Designing a nanobody against the control of competence regulator ComK

This site asks a binder to cover greasy side chains while finding partners for the charges around them. The target, the control of competence regulator ComK (YlbF/YmcA-like) from Bacillota, offers a helical surface that mixes hydrophobic and acidic residues, with a lysine-rich loop alongside. Burying the hydrophobic part is generally favorable, but stripping water from a charge is costly unless something compensates. Every structure and binding outcome here was computed, and none was measured.

Target sequence, possibly one domain of the protein: MGLFSKKKKEKIDFDAVFKEQYKSINQLMMQANDELDFVIKESLLKVVVEKYDELLMLIDQGAQFDKAHFQSLKESAVHQLESVHQINQDC

Starting nanobody sequence: QVQLQESGGGLVQAGGSLRLSCAASGSDFSRYLMGWYRQAPGKQREFVAISLGSITLYAGSVKGRFTISRDNAKNTVYLQMNSLEPEDTAVYYCNVSRRGTDYWGQGTQVTVSA

This is the structural model for those sequences.
């Protein structure tokens, strides 16, 4: 190694980022649960599913959360999205 | 083999703007963290900005002045630097990372004159 000691990479607090993202997901789920317009509800649930995928990527980056647990939560949101999507198709 | 090619550095007067680019080749990095770090002479390398999906994070010293963006189709990350200050003078390094894998560019010099 050259003239310098190895350069330290500043640690990013992925746990804090994860917690803020999960809070956002929960707020969106509350909005979706109260939404009476199923087209709007579908759009909210699509964003929820995307944000869950980002949560799982944060775990891959080192956030110290149980990946299987949050994968299961994402799957639950996907099933809700599919249900609402089907209702919108049948109308 | 992963290759990172940085560009866009240079000399600029205070208050000016620069746009840095970093193209990654050799694989699809759409699910990787991509970002920018910088190192001024005699200082430790410090975090500037990262992008992961729709998530962006900025160091407090650059928030509001710098914007990170990415083009996943080109495997390229950008750093738009506005309202540059002499304290922003540093070598800027592109970083692409995921658990167990960490790639760095060779750096591009940014010099901000008073």
């Amino acid at each position: 190694m050259g003239l310098f000691s190895k350069k330290k990479k500043e640690k990013i607090d992925f746990d804090a980022v994860f917690k803020e993202q999960y809070k956002s997901i929960n707020q969106l789920m509350m909005q979706a649960n109260d939404e009476l317009d199923f087209v709007i509800k579908e759009s909210l649930l699509k964003v929820v599913v995307e944000k869950y995928d980002e949560l799982l990527m944060l775990i891959d980056q080192g956030a110290q959360f149980d990946k299987a647990h949050f994968q299961s939560l994402k799957e639950s949101a996907v099933h809700q999205l599919e249900s609402v999507h089907q209702i919108n198709q049948d109308c | 083999q992963v290759q990172l090619q940085e560009s866009g550095g240079g000399l600029v007067q205070a208050g000016g703007s620069l746009r840095l680019s970093c193209a990654a080749s050799g694989s699809d990095f759409s699910r990787y963290l991509m970002g920018w770090y910088r190192q001024a002479p005699g200082k430790q390398r410090e975090f500037v900005a990262i992008s992961l999906g729709s998530i962006t994070l900025y160091a407090g010293s650059v928030k509001g002045r710098f914007t990170i963006s990415r083009d996943n189709a080109k495997n390229t990350v950008y750093l738009q630097m506005n309202s540059l200050e002499p304290e922003d003078t540093a070598v800027y390094y592109c970083n692409v990372s995921r658990r167990g894998t960490d790639y760095w560019g060779q750096g591009t010099q940014v010099t901000v004159s008073a």

Numbering is sequential along each chain and follows no antibody scheme. In the starting model, the binder's L33 (CDR1), F47 (framework), and I50, L52, I55 and L57 (CDR2) covered a patch formed by the target's I12, F14, V17, M57 and L58. Binder R31 made a salt bridge with target D53, binder S54 and S97 hydrogen-bonded to target E54 and Q61 respectively, and binder R99 rested against target D60. All mutations were in the binder, and each mutant was compared with the parent, meaning the best design up to that point.

1. In the N95Q mutant, the predicted interaction with the target was preserved. Neither asparagine nor glutamine at this CDR3 position made a steady contact, although the target's K9 lay nearby. Lengthening a neutral amide by one methylene apparently offered the target nothing new, and the starting design remained the parent.

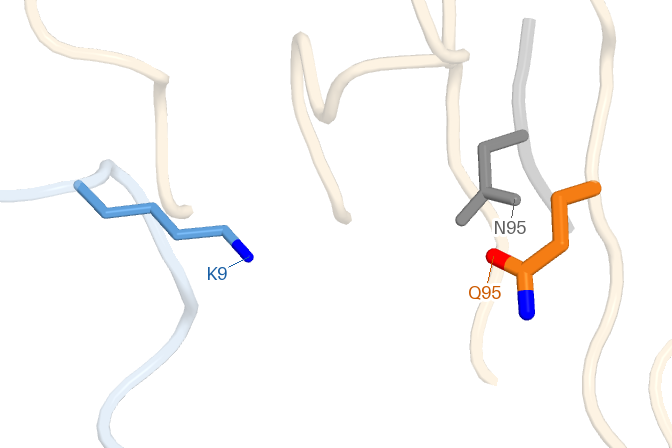
N95Q near target K9, with the old side chain in gray, the new one in orange and target residues in blue. Here and below, any dashes link polar atoms that lie close in one sampled model; the description keeps to bonds found in a majority of the models.

2. R31Y+L52F+D102G made the modelled binder far less sticky toward the target, and no reliable bound arrangement emerged. In the parent, R31 had paired with target D53 and lain against M57, L52 had covered target M57 and L58, and D102 in CDR3 had no steady partner. Losing a charge, adding a bulky ring or loosening the loop with glycine could each have mattered, but their effects could not be separated. All were discarded.

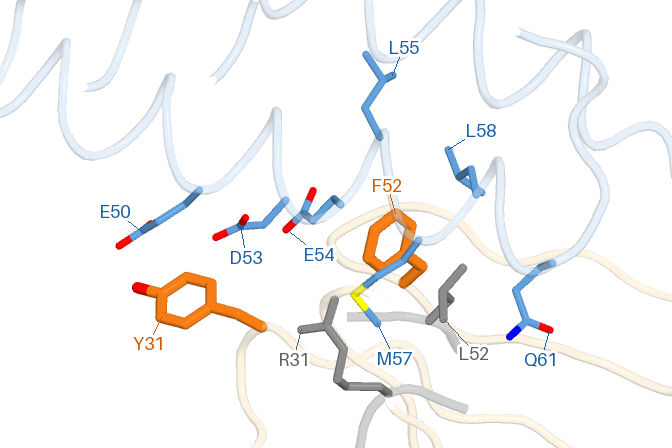
L52F and R31Y among target residues including D53, E54, M57, L58 and Q61.

3. Predicted binding with L57F held. The CDR2 leucine had touched target V17, and the larger phenylalanine reached I12 as well. Binder S54 gained a hydrogen bond to target K51, and binder I55 traded target V17 for Q21. However, the binder's R31 lost its salt bridge to D53 and its R99 came away from D60. Gains and losses may have cancelled, and leucine stayed.

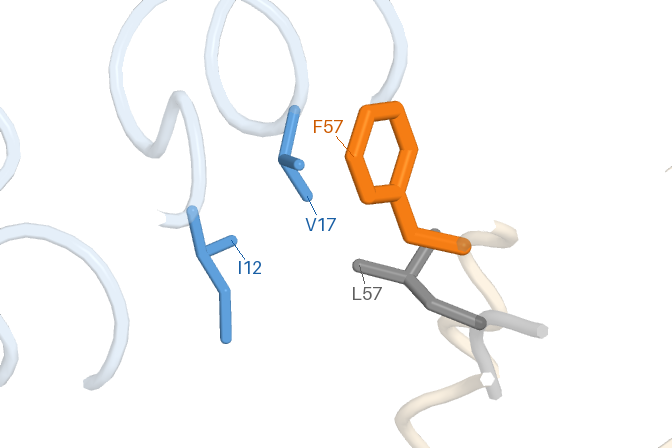
L57F beside target I12 and V17.

4. The takeaway for N95E was that predicted binding improved. Where asparagine had no steady partner, glutamate formed a salt bridge with target K9, and binder R99 gained a backbone-to-backbone hydrogen bond with target D60. Glutamine has nearly the same size and reach as glutamate yet had made no difference, so the negative charge was the likely cause. N95E entered the parent.

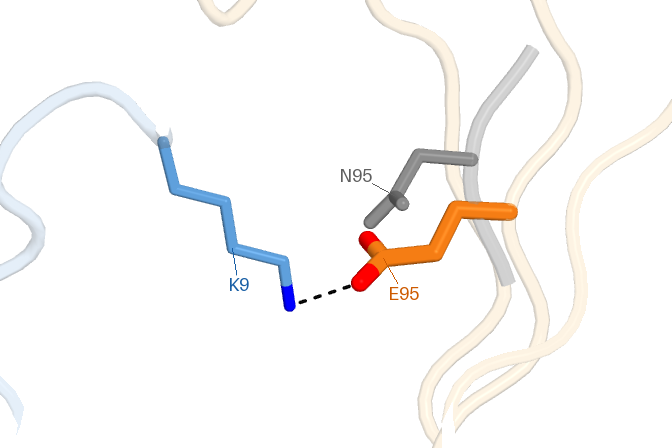
N95E beside target K9.

5. With S54A, the parent's predicted affinity was retained. The binder's CDR2 serine had hydrogen-bonded to target E54 through both its hydroxyl and its backbone. Alanine kept the backbone bond, while neighboring I55 picked up a contact with target Q21. The hydroxyl therefore seemed dispensable, but with no gain the parent was unchanged.

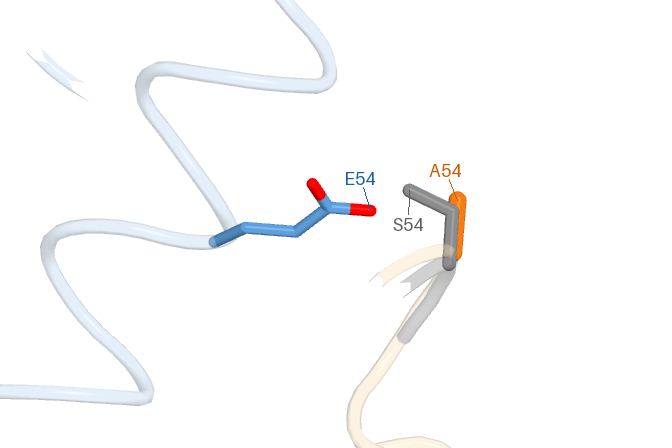
Binder mutation S54A beside target E54.

6. In the L57I mutant, the modelled interaction was again preserved. Isoleucine lay against target V17 just as leucine had. Farther away, binder D102 and W104 lost their hold on target K9, while a potentially repulsive approach between binder E46 and target E10 disappeared. Together with L57F, this suggested that position 57 accepts hydrophobic side chains of several shapes. Leucine was kept.

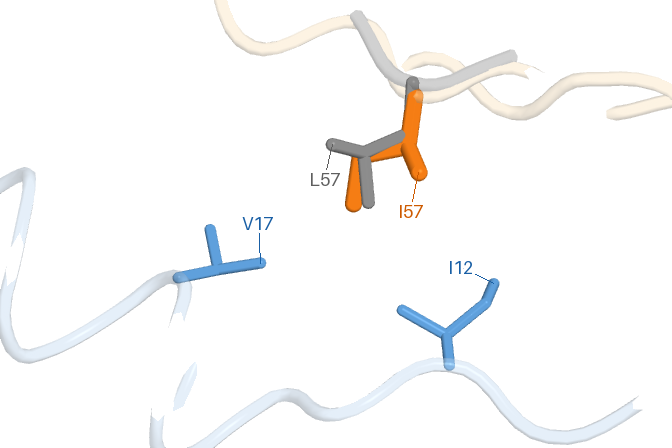
L57I beside target I12 and V17.

7. S30N left the binder less sticky toward the target in the prediction. Neither residue at this CDR1 position touched the target steadily, so direct contacts did not explain the result. Next door, R31 slipped off target M57, and binder R99 lost both its packing and its backbone bond with target D60. An indirect change in loop placement was plausible, and the mutation was dropped.

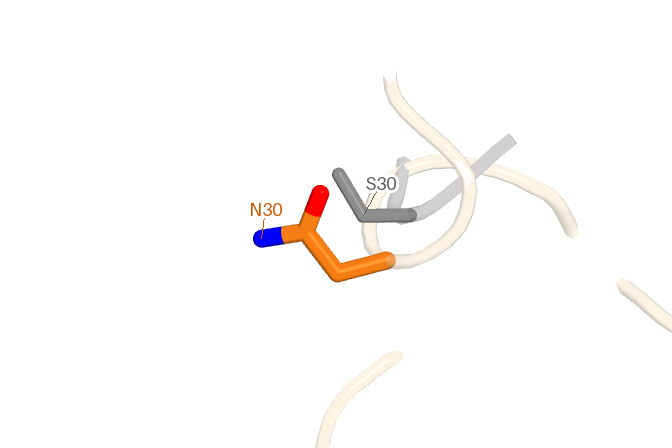
S30N, with the old binder laid onto the new pose and no target residue close enough to draw.

8. Predicted binding with S97F worsened sharply. The CDR3 serine had made a backbone hydrogen bond to target Q61, whereas the phenylalanine mutant could not be placed on the target with confidence. A large ring may not fit where this loop approaches the helix, though that remained an inference. The parent kept its serine.

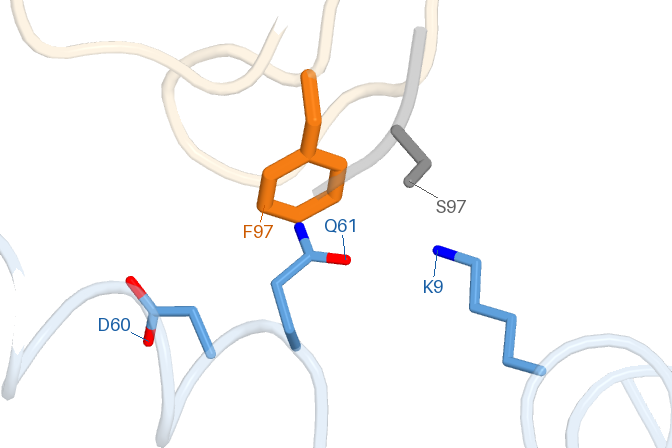
S97F with target K9, D60 and Q61.

9. For R99F, the prediction was that binding improved. The CDR3 arginine had formed a salt bridge with target D60, but it also sat near the like charge of target K67. Phenylalanine kept the packing and backbone bond with D60 while shedding both charge interactions, and binder R98 now settled against D60 too. Relief of repulsion and closer packing probably outweighed the lost salt bridge, a reminder to look at every charge around an ion pair. R99F joined N95E in the parent.

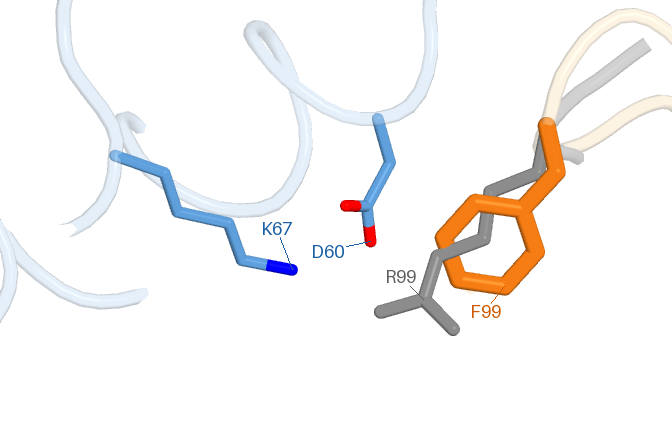
R99F with target D60 and K67.

10. D28N retained the affinity computed for the parent. This CDR1 position had no steady target contact as either aspartate or asparagine, which may explain why removing its charge mattered little. Binder F47 lost a backbone hydrogen bond to target E10 at no evident cost. The mutation was not adopted.

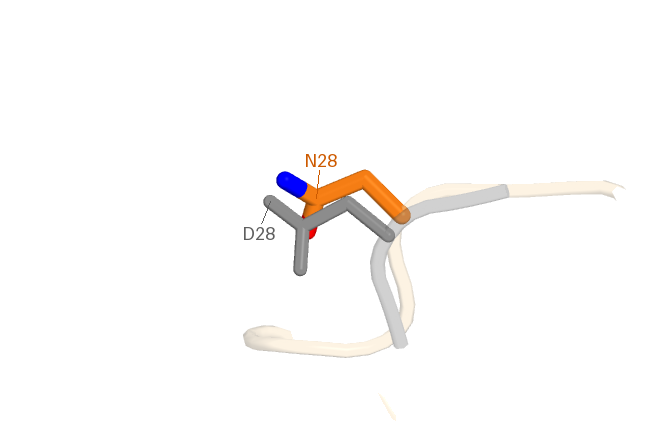
D28N, with no target residue near enough to draw.

11. The T56L mutant preserved the predicted interaction. Although its CDR2 neighbors I55 and L57 both touched the target, position 56 made no steady contact before or after the mutation. The extra hydrophobic surface apparently had nothing to cover, and the parent stayed as it was.

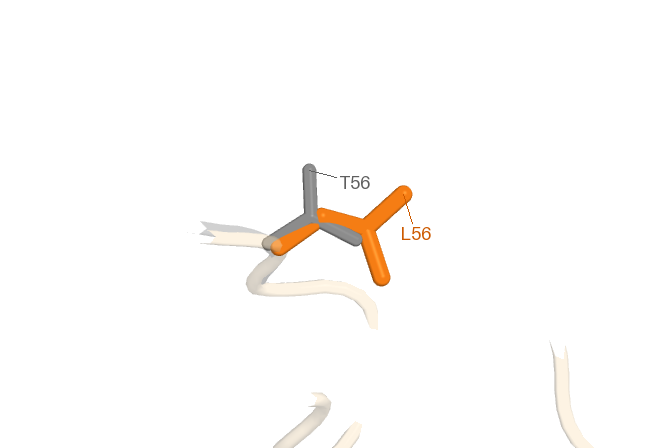
T56L, with no target residue within drawing range.

12. L33G+E95N+F99R rendered the binder much less sticky in the model. The CDR1 leucine had rested on target F14 and Q61, but glycine only grazed Q61. Returning to N95 removed that position's salt bridge with target K9, while R99 kept the backbone bond and packing with target D60. The binder shifted: its L52 reached Q61, but its R31, Y37 and F47 lost contacts with M57, K9 and E10 respectively. Because two favorable mutations were reversed at the same time, the loss could not be assigned to L33G alone. The mutant was set aside.

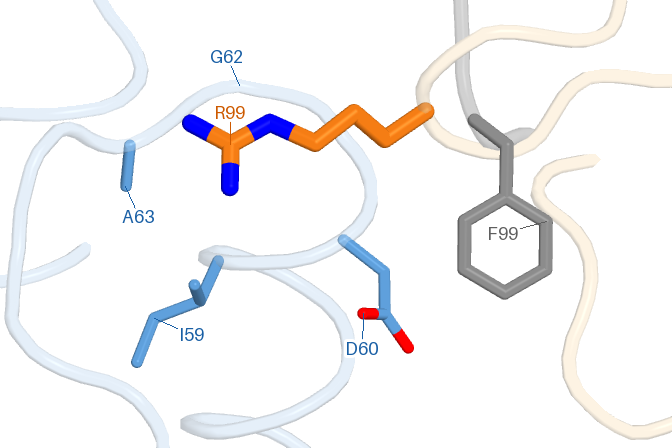
F99R with target I59, D60, G62 and A63.

13. With S54P, predicted binding worsened greatly, and the modelling found no dependable complex. Alanine had already suggested that the serine's hydroxyl bond to target E54 was expendable. Proline, however, also lacks a backbone NH and restricts the shape of the loop. It probably disrupted the backbone bond to E54 or the CDR2 turn supporting it, and it was not kept.

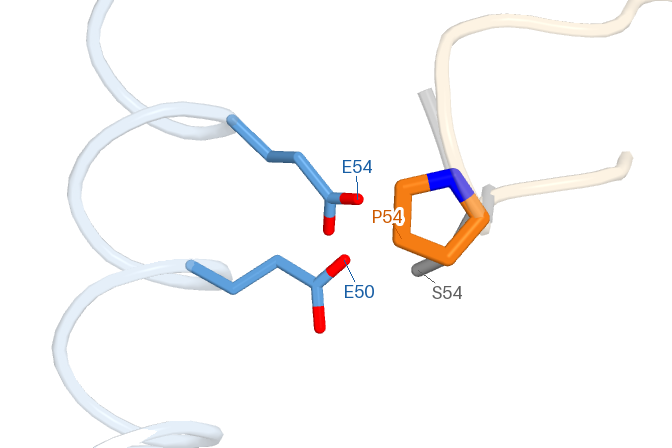
S54P near target E50 and E54, with the mutant laid onto the earlier design's pose.

14. The takeaway for R98K was that computed binding deteriorated severely. The CDR3 arginine had lain against target D60 and formed a salt bridge with it, whereas lysine made no steady contact. The binder also lost the bonds from F47 to target E10, from E95 to K9, and from the S97 side chain to Q61. Positive charge alone was evidently insufficient, perhaps because arginine's longer reach and flat guanidinium group suit a carboxylate better. Arginine stayed.

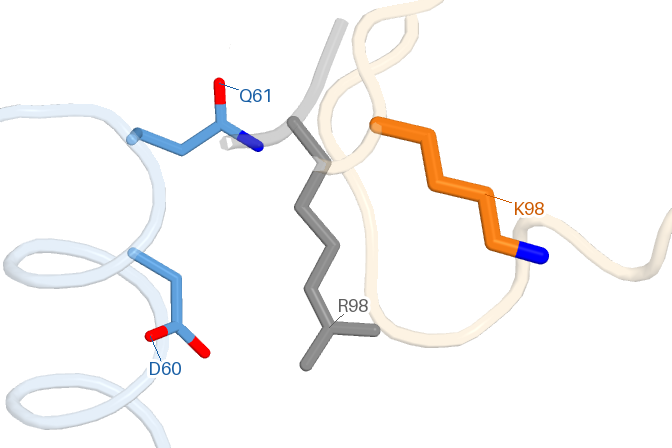
R98K with target D60 and Q61.

15. S54A+T56L+D102E improved predicted affinity over the parent. A54 kept the backbone bond to target E54, L56 made no steady contact, and E102 in CDR3 maintained the aspartate's salt bridge with target K9. Framework residue R45 gained a backbone-to-backbone hydrogen bond with target K8. S54A and T56L had each been neutral alone, which made the longer acid an attractive explanation, but D102E was never isolated and the mutations may have acted together. All three entered the parent.

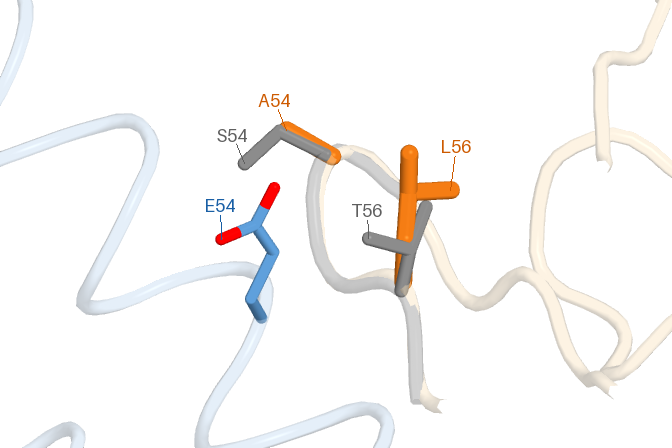
Binder mutations S54A and T56L, shown with target E54.

16. When R98K was made in this new parent, the predicted interaction was greatly weakened. Lysine again failed to reproduce arginine's packing and salt bridge with target D60, and this time binder F99 also lost its backbone bond to D60. The same result in two backgrounds supported a specific role for arginine, which was retained.

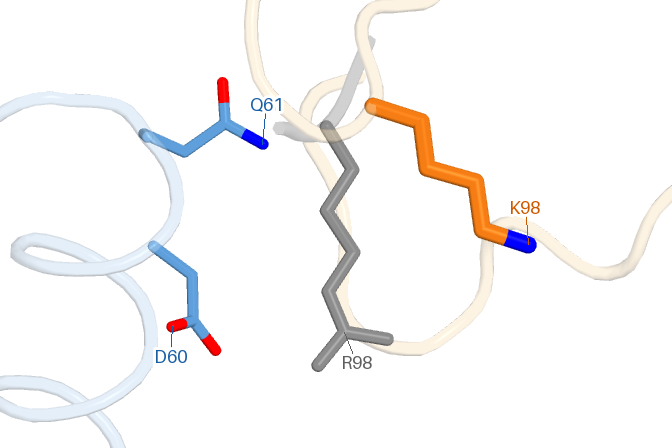
R98K in the updated parent, with target D60 and Q61.

17. D28N, also repeated in this parent, made the modelled binder no more or less sticky. As before, neither side chain engaged the target steadily, consistent with a position outside the interface. Aspartate was kept.

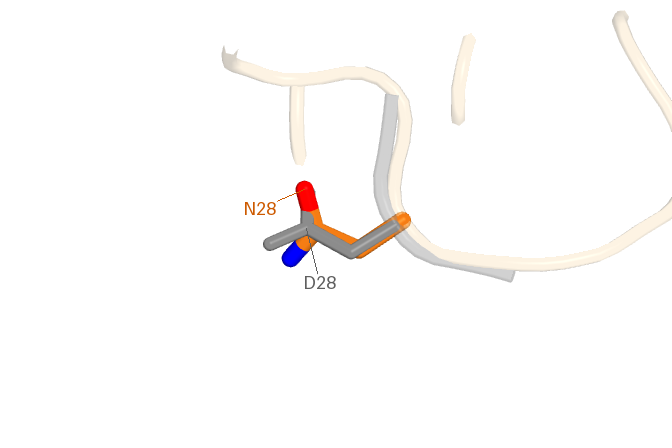
D28N in the updated parent, with no target residue close enough to show.

The best design overall was mutant 15, carrying S54A+T56L+N95E+R99F+D102E. Its interface was modelled with confidence, and it was predicted to bind far better than the starting nanobody.

Final sequence: QVQLQESGGGLVQAGGSLRLSCAASGSDFSRYLMGWYRQAPGKQREFVAISLGAILLYAGSVKGRFTISRDNAKNTVYLQMNSLEPEDTAVYYCEVSRFGTEYWGQGTQVTVSA

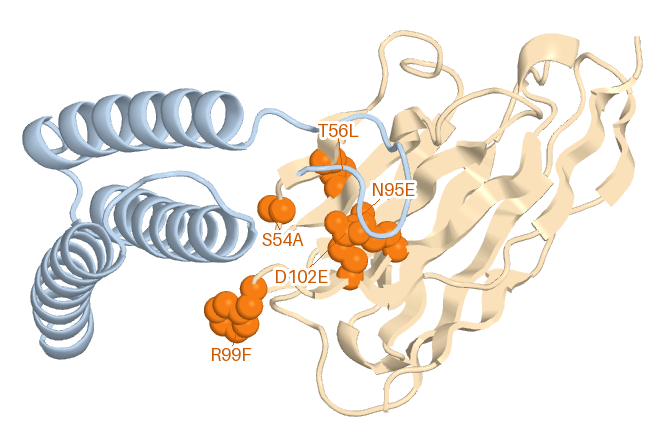
The whole final complex, with the target in pale blue, the binder in pale orange and side chains that differ from the start as orange spheres.

Taken together, the predictions favored hydrophobic cover for the target's I12, F14, V17, M57 and L58, supplied by binder L33, F47, I50, L52, I55 and L57. Of these, only position 57 was varied alone, and it accepted leucine, isoleucine or phenylalanine. At the target's basic loop, they favored acid: binder E95 and E102 paired with K9, while framework Y37 and W104 packed against that lysine and R45 bonded to the loop's backbone. Around target D60 and Q61, they favored a small serine at binder position 97, arginine at 98 for the salt bridge, and an uncharged phenylalanine at 99, near target K67. Binder R31 paired with target D53, though its contribution was never isolated, and position 54 accepted serine or alanine, both of which kept the backbone bond to target E54.

The models argued against proline at binder position 54, a bulky ring at 97, lysine at 98 and, less strongly, asparagine at 30. They also disfavored the combinations that altered R31, L52 and D102 or removed the L33 side chain along with E95 and F99, without singling out a culprit in either.